Designing a nanobody against a Bacillaceae flavoprotein

Our target is a flavoprotein from Bacillaceae, or possibly one domain of it: MDNQPFRSALEAFLLAWENSSLRELETFISTDYQAREVRAGDIDAFGYEESVEGWKQGFTFVKEQQAEWEIRKLSVIPLKEDETMAILYATIVLDGKPMETGNMFFNTFKKREEGWKLVRSYIETGVAGGS

Our starting nanobody, numbered sequentially along its chain, is: EVQLVESGGGVVQPGGSLRLSCAASGFNFLLLDMYWYRQAAGIERELIASIDVKGNADYVDSVKGRFTISRDNSENTMYLQMNSLRAEDTGLYYCTAIELNVFPGRPKNYEYWGQGTLVTVSS

This is the structural model for those sequences.
Amino acid sequence: MDNQPFRSALEAFLLAWENSSLRELETFISTDYQAREVRAGDIDAFGYEESVEGWKQGFTFVKEQQAEWEIRKLSVIPLKEDETMAILYATIVLDGKPMETGNMFFNTFKKREEGWKLVRSYIETGVAGGS
Amino acid sequence: EVQLVESGGGVVQPGGSLRLSCAASGFNFLLLDMYWYRQAAGIERELIASIDVKGNADYVDSVKGRFTISRDNSENTMYLQMNSLRAEDTGLYYCTAIELNVFPGRPKNYEYWGQGTLVTVSS
Repeated sequence: MDNQPFRSALEAFLLAWENSSLRELETFISTDYQAREVRAGDIDAFGYEESVEGWKQGFTFVKEQQAEWEIRKLSVIPLKEDETMAILYATIVLDGKPMETGNMFFNTFKKREEGWKLVRSYIETGVAGGS
Repeated sequence: EVQLVESGGGVVQPGGSLRLSCAASGFNFLLLDMYWYRQAAGIERELIASIDVKGNADYVDSVKGRFTISRDNSENTMYLQMNSLRAEDTGLYYCTAIELNVFPGRPKNYEYWGQGTLVTVSS
């Protein structure tokens, strides 16, 4: 029985993101997903349903503006046998120019019977894109 | 870190013109829906003009045809051109913004306010 390596699963997740494919992207999000997002003096906690709506809002914006996602893989960190963290930086490129800031994602994926699923995120917003 | 700063207020005669500016710093400016509010003495703040991320503008009836909202994305600045000013346009003018949360996260938008710039229309 073949198991897909985490890196292949991560590449499929990133491809869905880069293509703004909500239907494909949703298949990677676990229904017990939990996240925390940090923004200037505020910390929000949210789950699966708000996450899907957030992805929808972002994908709609990128499609309507004819923009592109720019996503960098910063690190992949095995946490335990069935959990791996991917650290990603993402921004939007509009008219050939990346936005001044983007988000840094600390995404934990868990190995399930149906494949690797995103189960937890910690998100830093307003992160400068290059130094 | 994030900041909205208004400028261009002042004293002007009835029938005159002023141009207000709102400089936005620390934002992804292309994610801002932006607004002008005004507050006259003894009155609650009122929305007078808006401009969304796509550049679509809207106005309340009392300023239509006299005021023009615009944005310059290369300068991270919103403007309000005010023509044919009247005494009832006197007030404190606020720049406000709602920053759209378009990155994968909660679709919670964030509201910001400037400090205001005073416009006085008097003879």

Every structure and every shift in binding described here is a prediction, with no measurement behind it.

We begin with two changes, L30G and K108R. The nanobody's L30, in CDR1, rests against target L94, while K108, in CDR3, just grazes target D44. Predicted binding stays about the same, so we keep the starting sequence. The arginine forms a salt bridge with D44 and the glycine gives up most of the L94 contact, so a gain may be offsetting a loss.

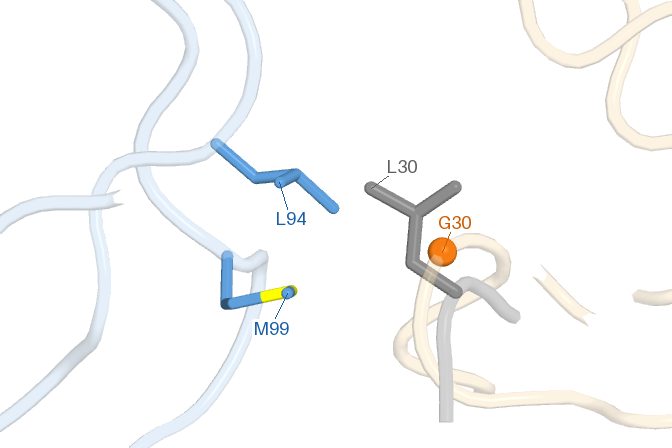
L30G is shown beside target L94 and M99, with the old side chain gray, the new residue orange and the target's residues blue. The close-ups each come from a single predicted structure, whose polar contacts are dashed; the text goes by what most predictions agree on, which may be fewer bonds.

Next comes V53T in CDR2, where the valine lightly brushes target F61. Computed binding hardly moves, and the valine stays. Threonine makes only glancing contact with target F61 and Q65, so its hydroxyl seems to find little to do.

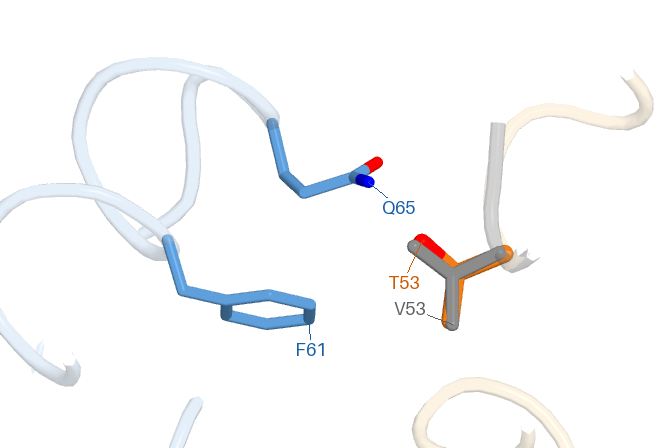
V53T is shown with target F61 and Q65.

Now take R106K and Y110M, both in CDR3. R106 lies against target D44 and F46, forms a salt bridge with D44, and hydrogen-bonds through its backbone to E37. Y110 leans on target R39. Predicted affinity rises, and this becomes our working design. K106 loses the salt bridge but keeps the other contacts and adds a hydrogen bond to the backbone of target A45. M110 still covers R39, which gains contacts with the nanobody's E99 and N101. A closer fit around R39 may help, though we cannot credit either change alone.

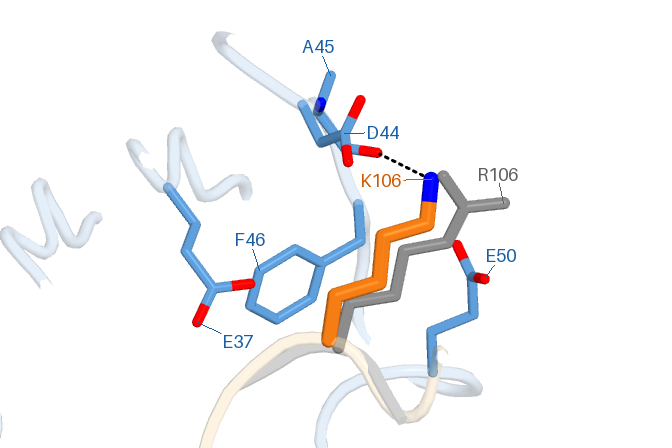
R106K is shown among target E37, D44, A45, F46 and E50.

On that background we try L30G by itself, removing a leucine that now touches target L94 and M99. Predicted binding is stronger, and we carry the glycine forward. It makes little contact itself, but the nanobody's N28 settles against M99 and hydrogen-bonds to the backbone of target E100. Glycine may let the loop seat its neighbour better. Since it brought no gain alongside K108R earlier, the benefit appears to depend on the surrounding sequence.

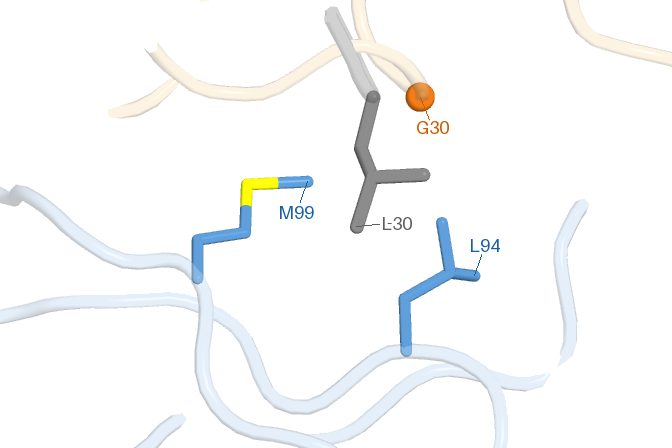
L30G is shown next to target L94 and M99.

The next design combines V102S and F103W in CDR3. V102 sits against target G58, F61 and I92, and F103 against target T91, I92, M99, G102 and N103. Computed binding goes down sharply, and we keep neither. Serine retains only F61. Tryptophan reaches target W69 and A90 but loses M99 and a backbone hydrogen bond to N103. This largely nonpolar patch may suit serine poorly, the larger ring may shift the loop, or both.

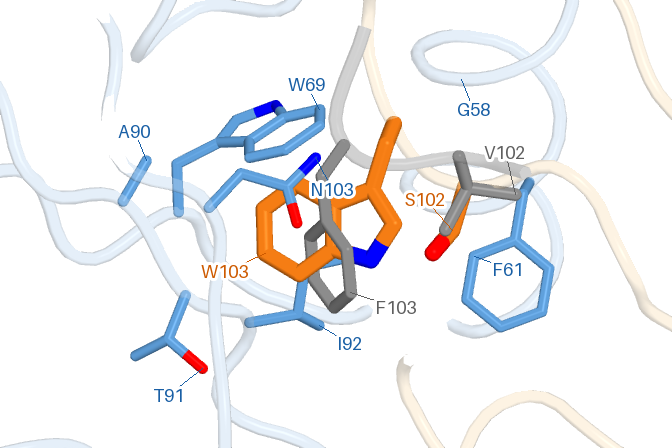
V102S and F103W are shown with target G58, F61, W69, A90, T91, I92 and N103.

Consider E99A in CDR3. The glutamate holds target R39 through a salt bridge and a backbone hydrogen bond. Predicted affinity falls a long way, so E99 stays. Alanine has no lasting contact with the target, which suggests that pairing a negative charge with R39 is an important anchor.

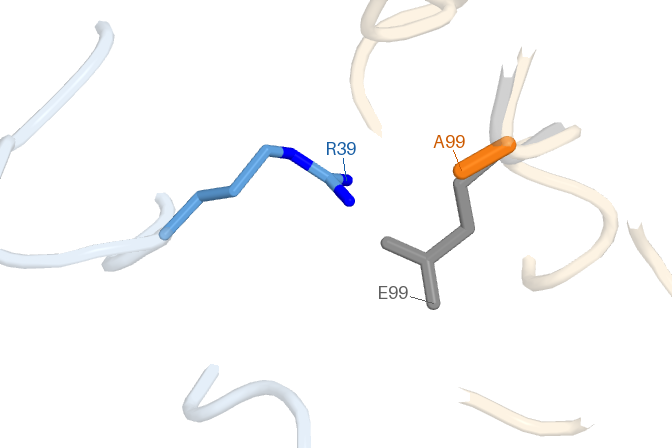
E99A is shown facing target R39.

We turn to the CDR3 prolines with P104T and P107K. P104 nestles among target W17, W55 and W69, and P107 lies along a target helix at E50, E53 and G54. Predicted binding is far weaker, and both prolines remain. The nanobody can no longer be placed reliably on the target, so there are no new contacts to interpret. Plausibly the rigid rings help hold the loop in shape.

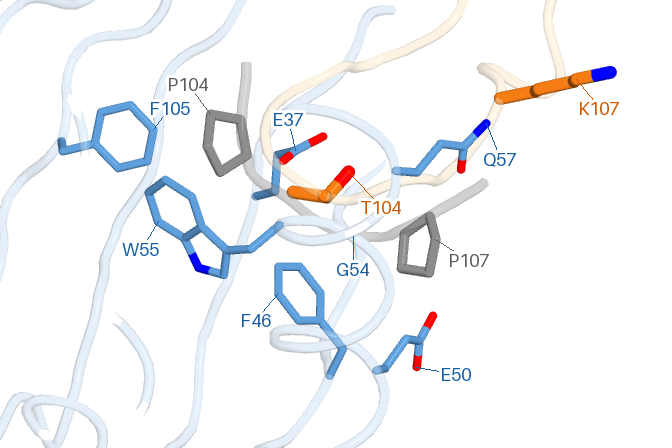
P104T and P107K are shown with target residues including E50, G54, W55 and F105.

What about P104W alone, replacing the proline among those same target tryptophans? Computed binding drops steeply, and the change is set aside. The new ring touches target W17, Y33, W55, F105, N107 and L118, but the nanobody's E99, N101 and F103 lose polar contacts with target R39, E37 and N103, respectively. Making room for so much bulk probably displaces the rest of the loop.

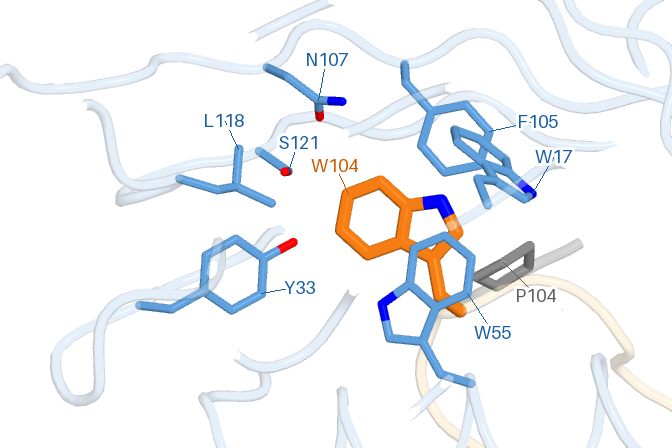
P104W is shown among target W17, Y33, W55, F105, N107, L118 and S121.

Back in CDR1, we try N28H. The asparagine touches target M99 and hydrogen-bonds to T101 and the backbone of E100. Predicted affinity falls, so we keep N28. Histidine preserves the M99 contact but loses the hydrogen bonds, likely because its ring cannot put polar atoms where the small amide does.

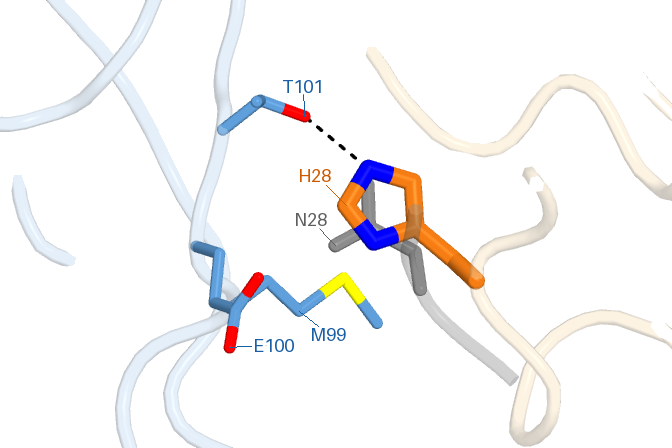
N28H is shown beside target M99, E100 and T101.

Next are L100M and N101Q in CDR3. L100 only skims target R39 and F61. N101 hydrogen-bonds to target E37, rests on R39, and bonds through its backbone to Q57. Predicted binding is weaker, and the working design stands. Methionine now lies against F61, while glutamine hydrogen-bonds to R39 in place of E37, and the nanobody's E99 loses its hold on R39. That disturbed polar network may outweigh the added packing.

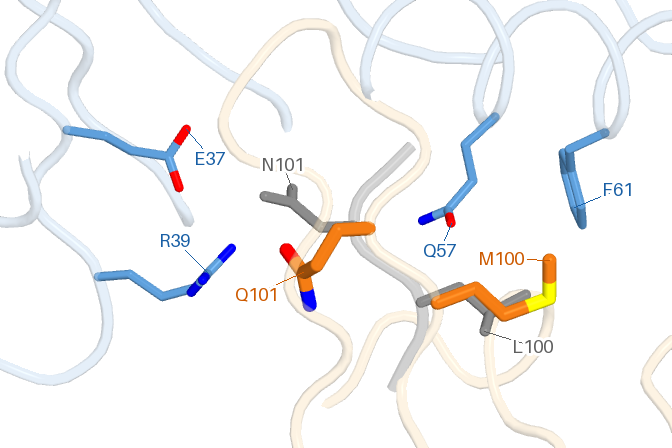
L100M and N101Q are shown with target E37, R39, Q57 and F61.

In CDR2 we pair V53I with K54R. V53 now sits against target F61, and K54 forms a salt bridge with target E64. Computed binding goes down, and neither change is kept. Isoleucine adds contact with target Q65, and arginine leaves E64 for target Q65 and D95. Over in CDR3, E99 loses its bonds to target R39, and N101 its bond to target E37. The new contacts may be drawing the nanobody into a less favorable position.

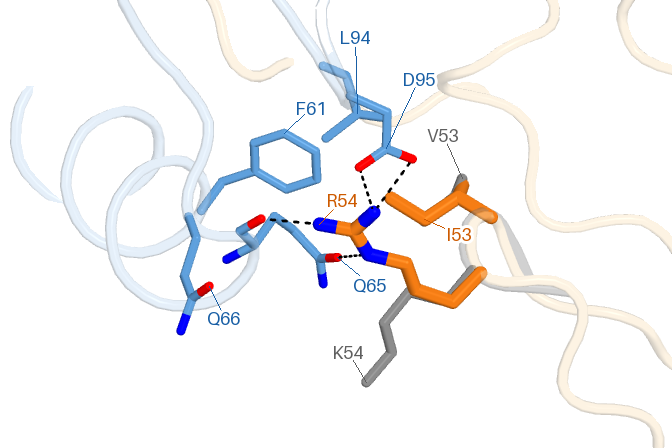
V53I and K54R are shown with target F61, Q65, Q66, L94 and D95, with the old binder laid onto the new pose.

Now comes K106F. This CDR3 lysine lies across target D44, F46 and E50, hydrogen-bonds to the backbone of A45, and uses its own backbone to bond to E37. Predicted affinity is essentially unchanged, and the lysine stays. Phenylalanine keeps the packing and the E37 bond, although the A45 bond goes, as does a salt bridge from the nanobody's K108 to D44. Position 106 apparently does not need a positive charge.

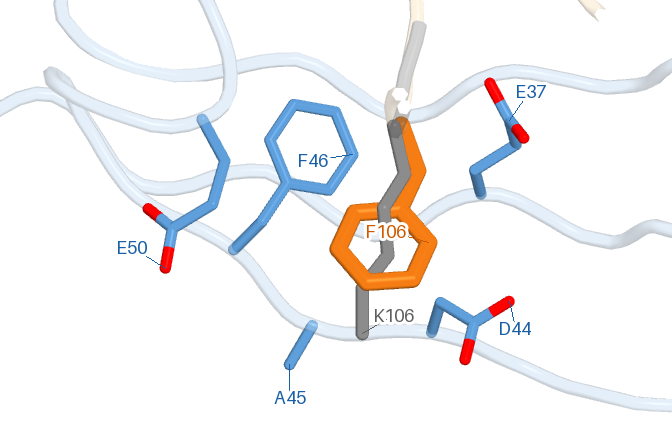
K106F is shown among target E37, D44, A45, F46 and E50.

With N101D, we put a charge on the CDR3 residue that contacts target E37, R39 and Q57. Predicted binding is much weaker, so the asparagine remains. Aspartate forms a salt bridge with R39, but it sits close to the negative E37, and the nanobody's E99 loses its bonds to R39. Repulsion and competition for the arginine are the likely costs.

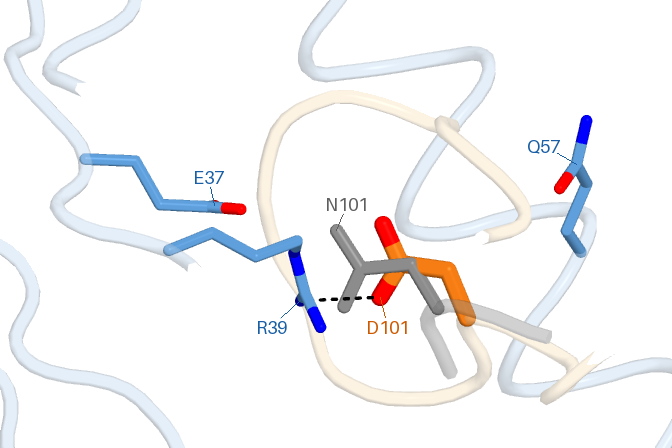
N101D is shown with target E37, R39 and Q57.

Our next design has L31I in CDR1 and A57T in CDR2. L31 touches target F61 and M99, while A57 has no persistent target contact. Computed binding goes up, and both changes join the working design. Isoleucine has the same partners as leucine, threonine makes no stable contact either, and the backbone of the nanobody's V53 gains a hydrogen bond to target Q65. A subtle repositioning is possible, but the contacts do not tell us which change helps.

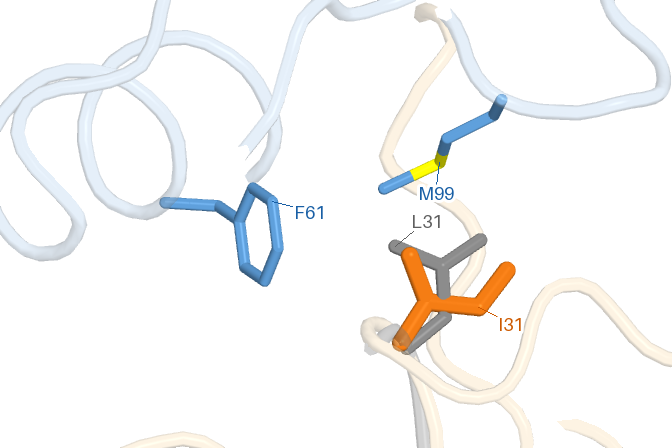
L31I is shown against target F61 and M99.

Then we try N28Y in CDR1 with V102I in CDR3. N28 touches target M99 and hydrogen-bonds to E100 and T101, while V102 fits against target G58, F61 and I92. Predicted affinity falls sharply, and we discard both. Tyrosine reaches target I92, L94 and K97 and finds other backbone partners, but gives up the original hydrogen bonds. Isoleucine loses G58, and the nanobody's bonds to target Q65 and E37 also disappear. Either larger side chain could be pushing the loops out of place.

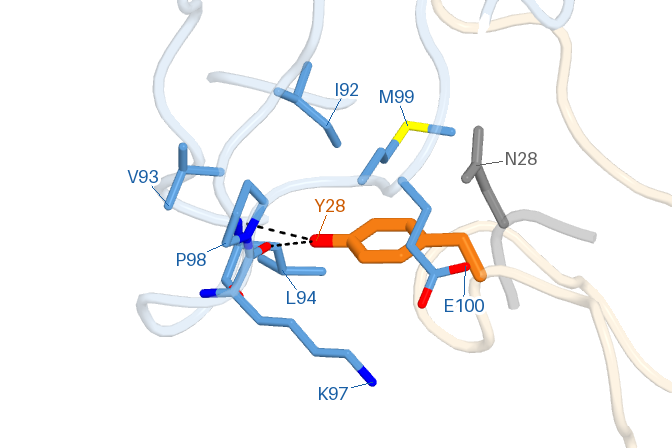
N28Y is shown along target I92, V93, L94, K97, P98, M99 and E100.

The best design overall carries L30G, L31I, A57T, R106K and Y110M. Its interface is modelled with confidence, and its predicted binding is far stronger than that of the starting nanobody.

Here is its sequence: EVQLVESGGGVVQPGGSLRLSCAASGFNFGILDMYWYRQAAGIERELIASIDVKGNTDYVDSVKGRFTISRDNSENTMYLQMNSLRAEDTGLYYCTAIELNVFPGKPKNMEYWGQGTLVTVSS

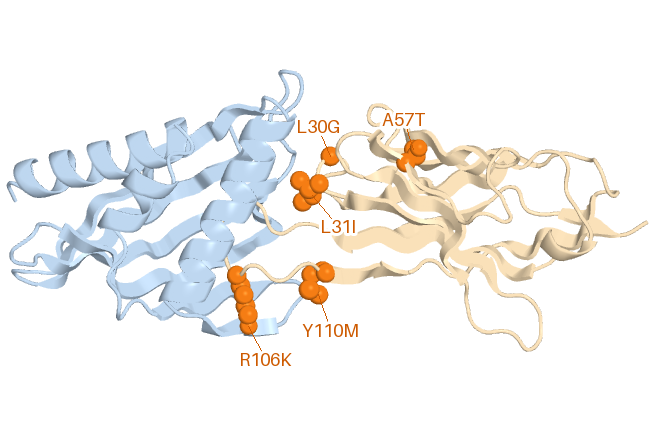
The whole final complex is shown with the target pale blue, the nanobody pale orange and the side chains that differ from the start as orange spheres.

So what does this target want? The predictions favor a CDR3 that combines snug nonpolar packing with a precise polar network. That means glutamate at 99 for target R39, a short neutral amide at 101 beside target E37, and a compact proline at 104 among the target's tryptophans. The nanobody's V102, F103 and P107 also look worth keeping, though each was changed only as part of a pair.

In CDR1, the predictions favor asparagine at 28 to bond with the target's backbone, glycine at 30 in this background, and an aliphatic side chain at 31 against target F61 and M99. In CDR2, they support keeping a small residue at 53 and lysine at 54, facing target E64. Position 106 is more tolerant, accepting lysine or phenylalanine across target D44 and F46, with methionine at 110 covering target R39.

They disfavor extra bulk at nanobody positions 28 and 104, a negative charge beside target E37, and new contacts that come at the price of the network around target E37 and R39.